The binder covered a face of a transcriptional regulator from Austwickia where exposed strands met the ends of neighbouring helices. That surface mixed aromatic and aliphatic side chains with polar and charged ones. The binder was a 125-residue nanobody (VHH), numbered here sequentially along the chain rather than by an antibody scheme.

Target sequence: MEEFNKLIHSPIRLKILALLAGTNQTTHAHLQEVLGISPQHLSKQLKLLSDKGLIVTFKARKEGGSETVVFATPRGLSEFKKHRATLLHILNSLDKSPR

Starting nanobody: QVQLVESGGGVVQTGDSLMLSCTVSGHTSSNALLGWFRQTPRKQREFVAAIFYSDDSAIYGNSVKGRFTVSRDNAKNMVYLRMNSLKPEDTAVYFCAVLQNYAGRIITEESFDYWGQGTQVTVSS

Structure prediction before any mutation:
Amino acid sequence: MEEFNKLIHSPIRLKILALLAGTNQTTHAHLQEVLGISPQHLSKQLKLLSDKGLIVTFKARKEGGSETVVFATPRGLSEFKKHRATLLHILNSLDKSPR
Amino acid sequence: QVQLVESGGGVVQTGDSLMLSCTVSGHTSSNALLGWFRQTPRKQREFVAAIFYSDDSAIYGNSVKGRFTVSRDNAKNMVYLRMNSLKPEDTAVYFCAVLQNYAGRIITEESFDYWGQGTQVTVSS
């Protein structure tokens, strides 16, 4: 049986990791915009992923202030890829059963 | 205990390339993040790039992405920063640093456990 990752299988957290798998990095501001959620809600979601070592965040300095940059860790990418494979397997199995 | 020694700094022209080296001695954990920072007299220390010890994947600050490449040679205990298309704005003291365990952390410069003494890079116009 394929193992389901409950932390990753969330609407918001799945989208975060999927975006990072495709783009390597993003910003807190970009995630707020793409996901359509408040800064406080996003920070809570990022903390859940970070506490499990699936992402890292950097406070990067720039002129006029700072920005929060988000990257997936090697573990985060590996766990996401594993979860994606499980989902695809389930969906493909369902498609095989017309009678 | 980890000790870090940077080398390879110098004076170069705008558009040149330069490679910095960092010798990493002592114990580093599998969750380590090996990073490069830079400091100018007028600005706060800036994150440049980092490499994950576990799989050599890398992350880059926005000001250097596409121009700089971080890499590692585990057999020689070396971390490298190749800097291409150098600009006067890249003039700084460059520091190598190690964060032993990046999991569950919001990373700032204060998060890094060990630092080298730095190497000067000067880019002339």

All the complexes were modelled, and every binding outcome was a prediction drawn from them, with nothing measured.

In the starting model, the nanobody's CDR3 ran alongside the target strand carrying Val56, Thr57 and Phe58. CDR2 lay against the target's Phe71, Thr73 and Pro74, while framework residues reached its Gln25, Phe58 and Arg61. Each mutant was made from, and compared with, the best design up to that point, called the parent sequence. Mutations always refer to the nanobody.

## Mutant 1: CDR2 and CDR3

In silico, Phe52Tyr + Ala103Thr + Arg105Lys + Glu109Arg lowered affinity sharply. In the parent sequence, Phe52 had rested on the target's Thr73 and Pro74, Arg105 had made a backbone hydrogen bond to its Ser50, and Ala103 had grazed its Ser50 and Gly53. Glu109 had no steady partner. The mutant could not be placed reliably on the target, so there were no new contacts to interpret and no way to single out a mutation.

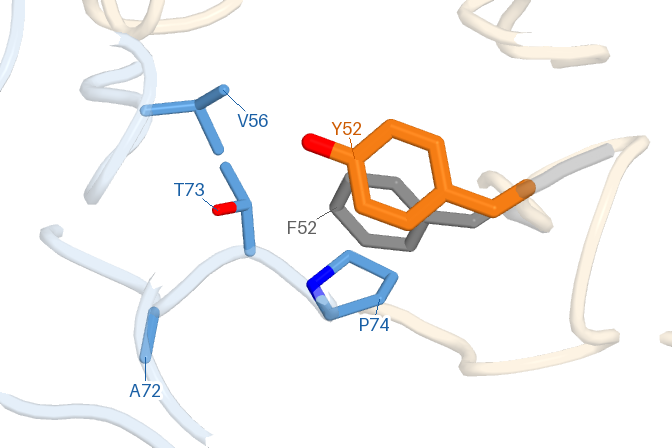
Phe52Tyr, with the mutant laid onto the earlier pose, showing the old side chain in gray, the new one in orange and target Val56, Ala72, Thr73 and Pro74 in blue. Throughout, dashed lines are the polar contacts of just the one model drawn; the description keeps to bonds found in a majority of the models.

## Mutant 2: position 103

Once Ala103Ser was in the sequence, predicted affinity was essentially unchanged. Alanine had only brushed the target's Ser50 and Gly53, and serine's added hydroxyl found no lasting partner. Hydrogen bonds from the binder's Gln44 to target Arg61 and from its Gly104 to target Ser50 also disappeared, apparently at little cost. Ala103 stayed.

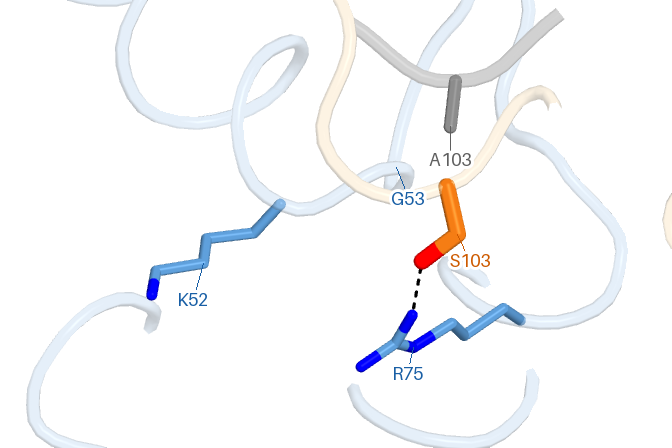
Ala103Ser near target Lys52, Gly53 and Arg75.

## Mutant 3: position 59

Compared with the parent sequence, the binder carrying Ile59Leu showed no real change in predicted affinity. This CDR2 isoleucine had sat against the target's Phe58 and Phe71, whereas leucine met its Val56. The binder's Phe37 picked up target Phe58, while its Tyr102 lost target Thr73, among other small rearrangements. One set of hydrophobic contacts seemed to have been traded for another of similar worth, and Ile59 was retained.

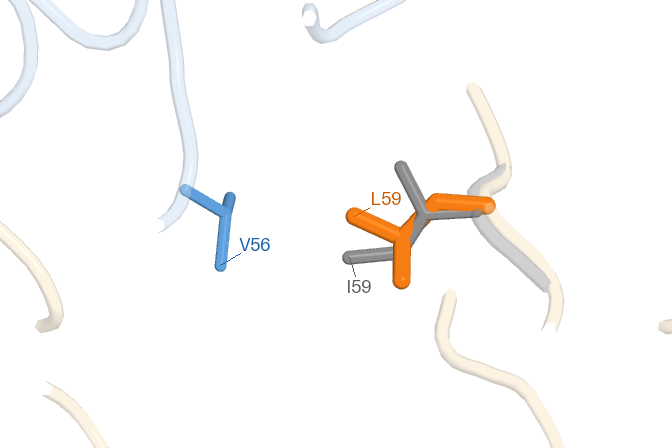
Ile59Leu beside target Val56, with the old binder laid onto the new pose.

## Mutant 4: positions 106 and 107

Ile106Val + Ile107Phe amounted to a neutral change for modelled binding. Ile107 had lain against the target's Val56 and Phe58 and formed backbone hydrogen bonds with its Thr57 and Lys59. Phenylalanine only leaned on Thr57, and Val106 gave up the faint contact that Ile106 had made with that residue. The contacts did not explain why these losses cost so little. Neither mutation was kept.

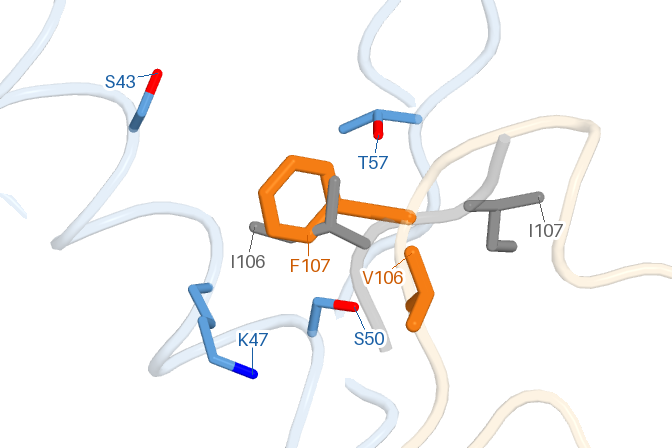
Ile106Val + Ile107Phe with target Ser43, Lys47, Ser50 and Thr57, the old binder laid onto the new pose.

## Mutant 5: position 102

In silico, Tyr102Trp left affinity about where it was. The CDR3 tyrosine had covered the target's Val56 and Thr73, and the larger tryptophan kept only Val56. The binder's Gly104 and Arg105 lost their hydrogen bonds to target Ser50, but its Glu109 gained a salt bridge with target Arg61 and its Ser57 met target Pro74. These changes may have cancelled out, and tyrosine remained.

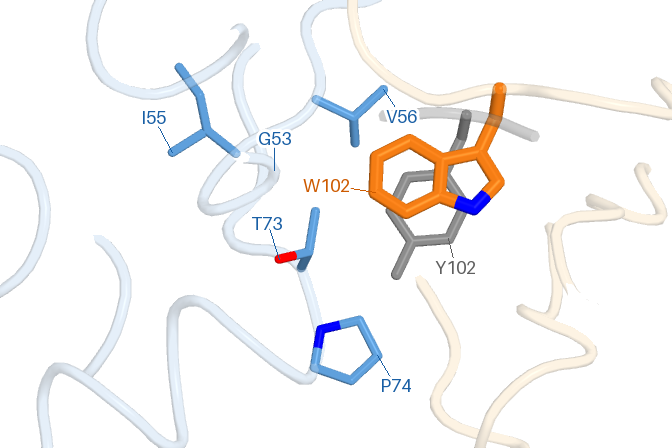
Tyr102Trp among target Gly53, Ile55, Val56, Thr73 and Pro74.

## Mutant 6: position 31

With Asn31Asp in the sequence, predicted affinity was higher. The CDR1 asparagine had been just within reach of the target's Arg75, and aspartate formed a salt bridge with it. The two side chains are nearly the same shape, so the gain most likely came from putting a negative charge opposite the arginine. It came despite the loss of the hydrogen bond between binder Gln44 and target Arg61. This mutant became the parent sequence.

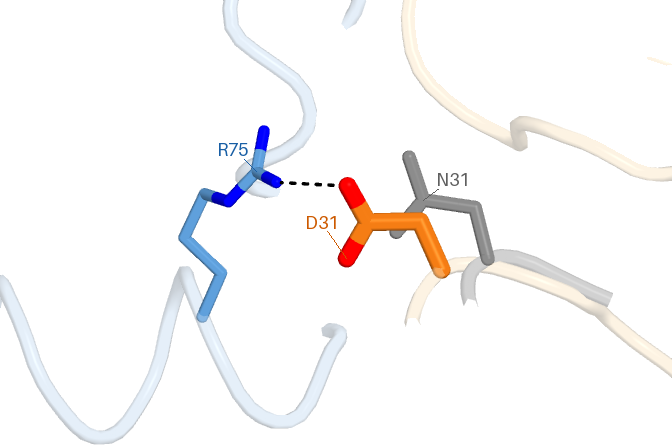
Asn31Asp opposite target Arg75.

## Mutant 7: positions 106 and 107

Against the new parent sequence, the binder carrying Ile106Thr + Ile107Leu showed a gain in predicted affinity. Ile106 had hardly met the target's Thr57, but threonine, also beta-branched and bearing a hydroxyl, hydrogen-bonded to it. Leu107 preserved the contacts with target Val56 and Phe58 and the backbone bond to Thr57. Elsewhere, contacts with the target's Gln25, Ser50 and Arg61 were lost.

The new hydrogen bond was a plausible contributor, as was a better fit for leucine, but neither mutation was tried alone. Both were carried forward.

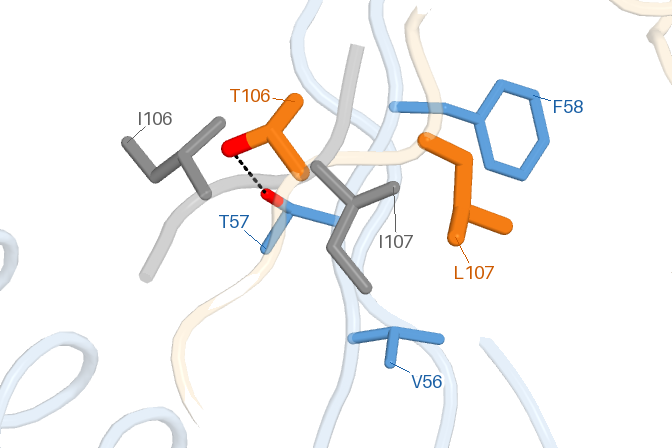
Ile106Thr + Ile107Leu along target Val56, Thr57 and Phe58.

## Mutant 8: positions 32 and 33

Ala32Gly + Leu33Ile came out as neutral for predicted binding. Leu33 had touched the target's Phe58 in the starting model, but by this stage neither CDR1 position made steady contact, with the old residues or the new. That probably left little to gain or lose, and the parent sequence stood.

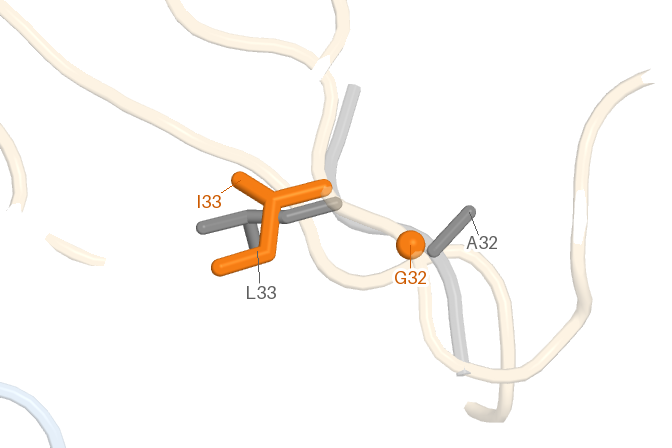
Ala32Gly + Leu33Ile, with no target residue close enough to draw.

## Mutant 9: CDR2 and CDR3

In silico, Phe52Leu + Ala58Lys + Gly104Arg + Leu107Val lowered affinity. Leu52 kept the target's Pro74 but exchanged Thr73 for Phe71. Lys58 made a backbone hydrogen bond to target Asn24, which alanine had only skimmed. The shorter Val107 held target Phe58 and paired with the strand's backbone, but lost Val56.

Gly104 had bonded backbone to backbone with target Ser50. Arginine instead engaged Asp51 and brought its positive charge close to the target's Arg75. The pose shifted and the binder's Asp31 lost its salt bridge. Charge repulsion may have contributed, though it could not be separated from the other changes. The mutant was dropped.

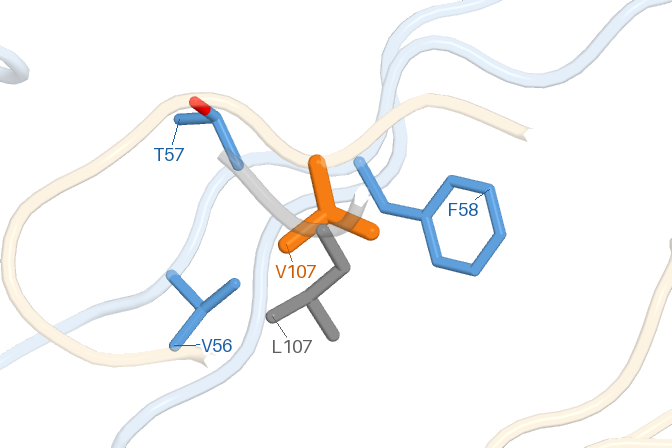
Leu107Val beside target Val56, Thr57 and Phe58.

## Mutant 10: position 100

Once Gln100Leu was in place, predicted affinity was much the same. Neither side chain at this CDR3 position had lasting contact with the target, so the extra hydrophobicity presumably had nothing there to bury itself against. Gln100 was kept.

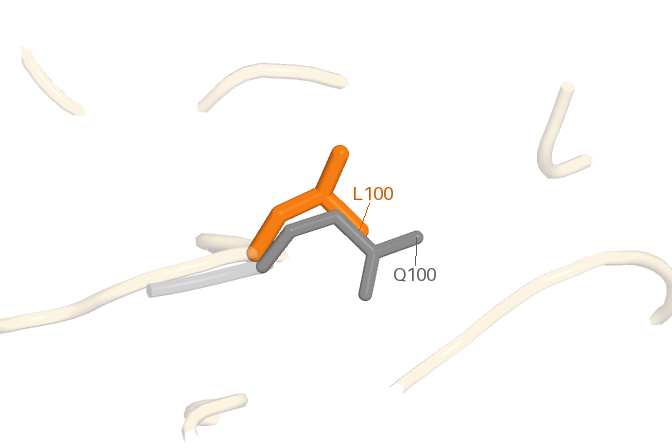
Gln100Leu, with no target residue near enough to show.

## Mutant 11: CDR2 and position 107

Relative to the parent sequence, the binder carrying Phe52Tyr + Ser54Gly + Ser57Asp + Leu107Met showed a large loss of predicted affinity. Tyr52 still lay on the target's Thr73 and Pro74. Both serines had grazed Pro74; Gly54 lost that contact, while Asp57 pressed its charged side chain against the nonpolar ring. Met107 retained target Val56 but lost Phe58 and the backbone bond to Thr57.

The binder shifted, losing the bonds from its Asp31 to target Arg75 and from its Gly104 to target Ser50. With both loops disturbed, no single mutation could be blamed, and none was adopted.

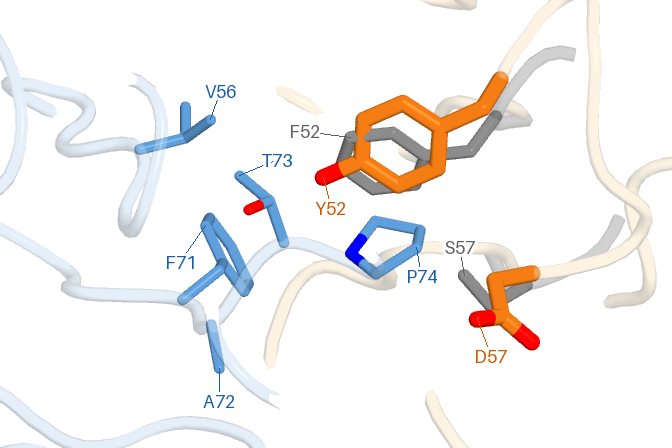
Phe52Tyr + Ser57Asp with target Val56, Phe71, Ala72, Thr73 and Pro74.

## Mutant 12: positions 28, 58, 105 and 108

Thr28Ile + Ala58Pro + Arg105Lys + Thr108Ser was an upgrade to predicted binding. Positions 28 and 108 had no steady target contact before or after. Lys105 brushed the target's Ser50, Val56 and Thr57 just as arginine had, and Pro58 kept alanine's light touch on target Phe71 while losing Asn24.

The contacts did not account for the gain. Proline restricts the backbone and might have steadied the end of CDR2, but that was only a guess. All four mutations entered the parent sequence.

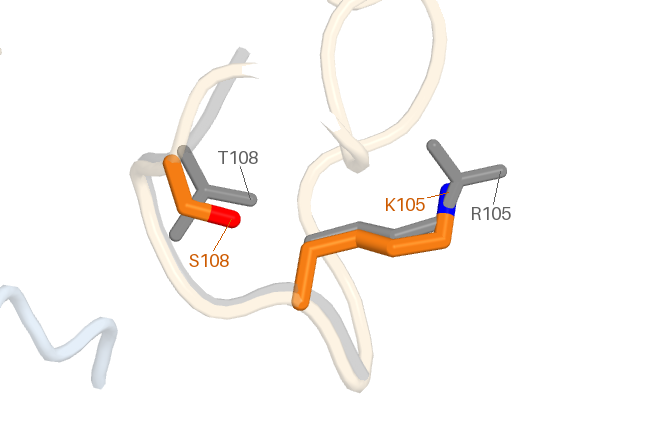
Arg105Lys + Thr108Ser, with no target residue close enough to draw.

## Mutant 13: position 57 and CDR3

In silico, Ser57Thr + Gly104Pro + Thr106Ile + Leu107Ile cut affinity heavily. Thr57 grazed the target's Pro74 as serine had. Position 106 made only light contact with the target strand in either model, and Ile107 kept leucine's contacts while adding a backbone bond to target Lys59. Pro104, however, rested on target Asp51 and lost glycine's backbone bond to Ser50.

Proline has no amide hydrogen and cannot adopt many of glycine's conformations, which made it a reasonable suspect, though the mutant also undid two earlier mutations. The pose moved and the salt bridge from binder Asp31 broke. The parent sequence was retained.

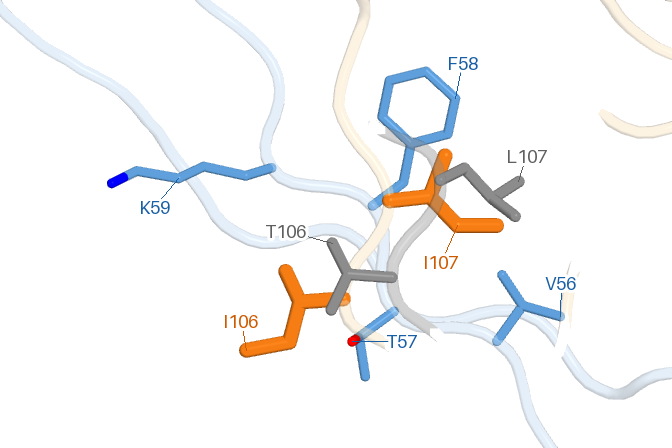
Thr106Ile + Leu107Ile along target Val56, Thr57, Phe58 and Lys59.

## Mutant 14: position 102

Once Tyr102Arg was in the sequence, predicted affinity was far lower. Tyrosine had spread over the target's Gly53, Val56 and Thr73, whereas arginine made only glancing contact with the last two. The binder shifted, and its Asp31 parted from target Arg75. Since tryptophan had been tolerated, this patch seemed to need a broad aromatic surface, which a flexible, charged chain could not supply. Tyr102 stayed.

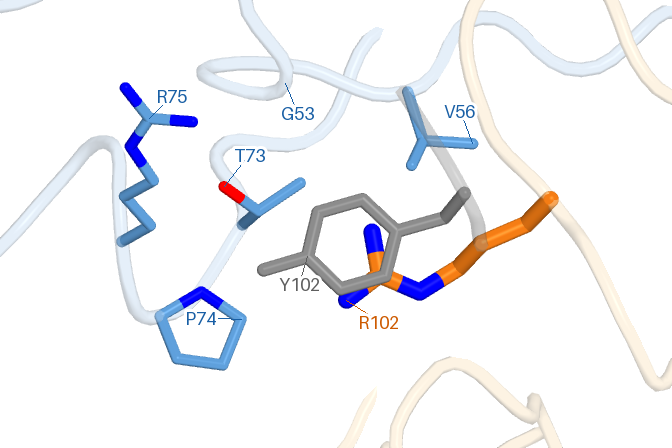
Tyr102Arg among target Gly53, Val56, Thr73, Pro74 and Arg75.

## Mutant 15: position 57

Compared with the parent sequence, the binder carrying Ser57Asp showed a loss of predicted affinity. Both side chains only skimmed the target's Pro74, so the contacts offered no explanation. A carboxylate may have been costly beside that nonpolar ring, or next to the binder's own Asp55 and Asp56. Serine was kept.

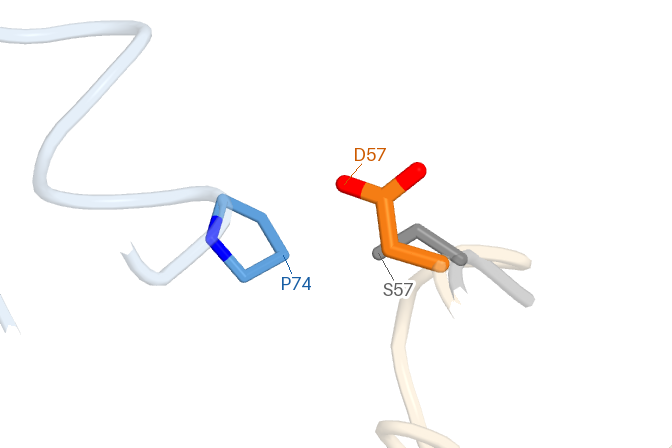
Ser57Asp near target Pro74.

## Mutant 16: position 103

Ala103Tyr proved a neutral mutation for modelled binding. Alanine had lightly touched the target from Ser50 to Gly53 and at Arg75. Tyrosine settled against Lys52, Gly53 and Arg75 and hydrogen-bonded to the arginine, while the binder's Lys65 lost its bond to target Gln25. With alanine, serine and tyrosine all faring alike, this position appeared permissive, and extra contact did not itself bring a predicted gain. The mutation was not adopted.

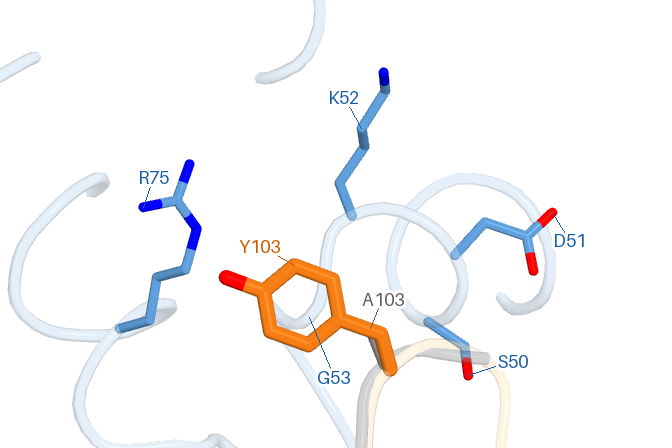
Ala103Tyr beside target Ser50, Asp51, Lys52, Gly53 and Arg75.

## Mutant 17: positions 31 and 52

In silico, Asp31Glu + Phe52Met reduced affinity greatly. Glu31 preserved the salt bridge to the target's Arg75, and Met52 kept its Thr73 and Pro74 while adding Phe71. The bond from binder Lys65 to target Gln25 went, but it had also gone in the neutral Ala103Tyr mutant, so the contacts explained little. Both new side chains were more flexible than the old ones and may have been costlier to fix in place. Neither was kept.

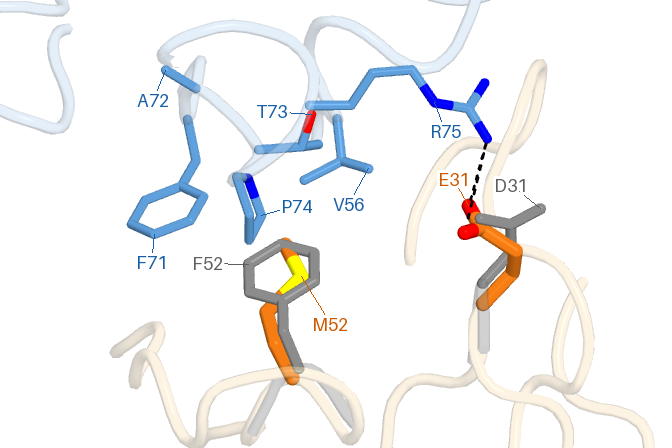
Asp31Glu + Phe52Met with target Val56, Phe71, Ala72, Thr73, Pro74 and Arg75.

## Mutant 18: position 57

With Ser57Lys in the sequence, predicted affinity was about unchanged. Serine had grazed the target's Pro74, while the longer lysine lay against its Phe71. This suggested that the earlier trouble with aspartate came from its negative charge or short reach, since a larger, positive residue was accommodated. Ser57 remained.

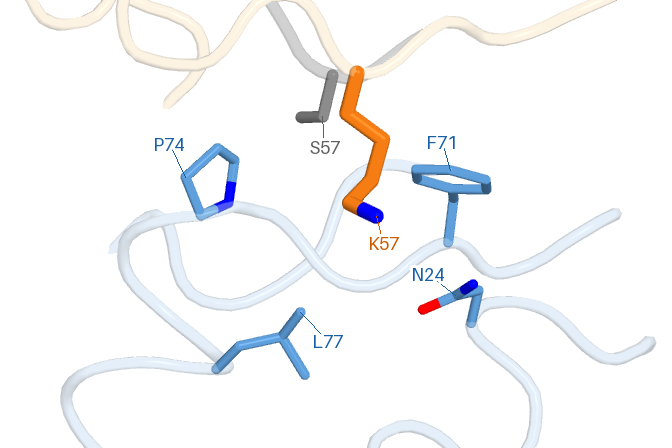
Ser57Lys with target Asn24, Phe71, Pro74 and Leu77.

## Mutant 19: positions 52 and 58

Against the parent sequence, the binder carrying Phe52Ser + Pro58Ala showed a steep loss of predicted affinity. Ser52 still met the target's Pro74 but no longer covered Thr73, and Ala58 resumed its faint contact with target Asn24 alongside Phe71. The binder's Tyr102 gained contact with target Pro74 and Arg75, while its Lys65 lost target Gln25. Removing the aromatic ring was a likely cause, though reverting the proline could also have mattered. The mutant was discarded.

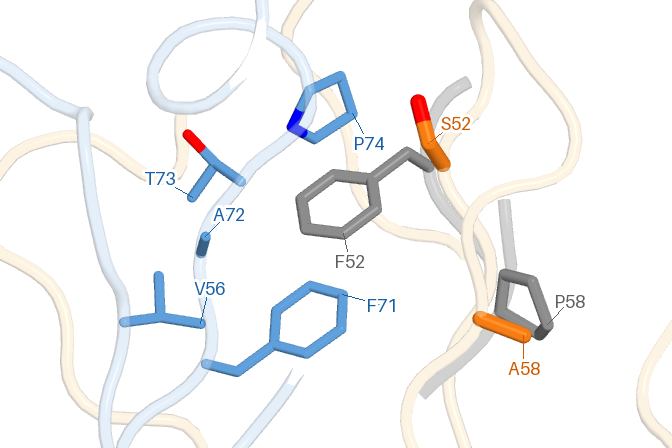
Phe52Ser + Pro58Ala with target Val56, Phe71, Ala72, Thr73 and Pro74.

## The resulting design

The best design overall was mutant 12, which differed from the start by Thr28Ile + Asn31Asp + Ala58Pro + Arg105Lys + Ile106Thr + Ile107Leu + Thr108Ser. It was predicted to bind far better than the starting nanobody, and its interface was modelled with confidence.

Final nanobody: QVQLVESGGGVVQTGDSLMLSCTVSGHISSDALLGWFRQTPRKQREFVAAIFYSDDSPIYGNSVKGRFTVSRDNAKNMVYLRMNSLKPEDTAVYFCAVLQNYAGKTLSEESFDYWGQGTQVTVSS

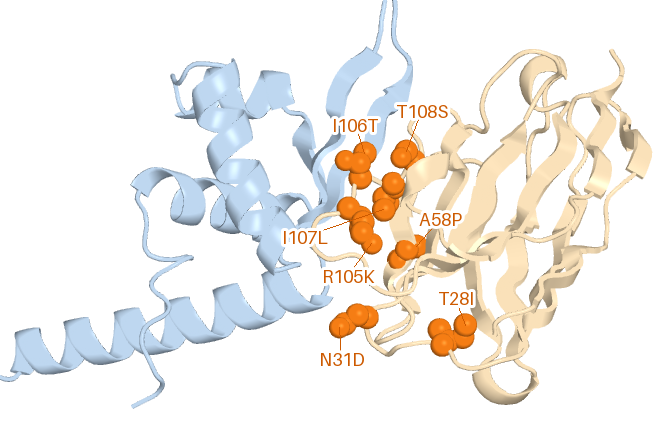
The whole final complex, with the target in pale blue, the binder in pale orange and the side chains that differ from the start as orange spheres.

## What the target wanted

The predictions favoured hydrophobic cover for the target's Val56, Phe58, Phe71, Thr73 and Pro74, with a negative charge facing its Arg75. Asp31 supplied that charge and was the only improvement traced to a single mutation. Binder position 102 called for an aromatic ring over target Val56. Phe52 looked best left on target Thr73 and Pro74, since every mutant that replaced it fared worse, although each carried other mutations too.

The binder's Phe47, Ile59 and Leu107 covered target Phe58, and leucine served equally well at position 59. The favoured CDR3 had Thr106 beside Leu107, with backbone hydrogen bonds from Leu107 to target Thr57 and from Gly104 to target Ser50. Binder positions 32, 33, 100 and 103 tolerated what was tried without predicted benefit.

The clearest things to avoid in the binder were arginine at 102 and aspartate at 57. On weaker evidence from combined mutations, the predictions also argued against replacing Phe52 or putting arginine or proline at 104.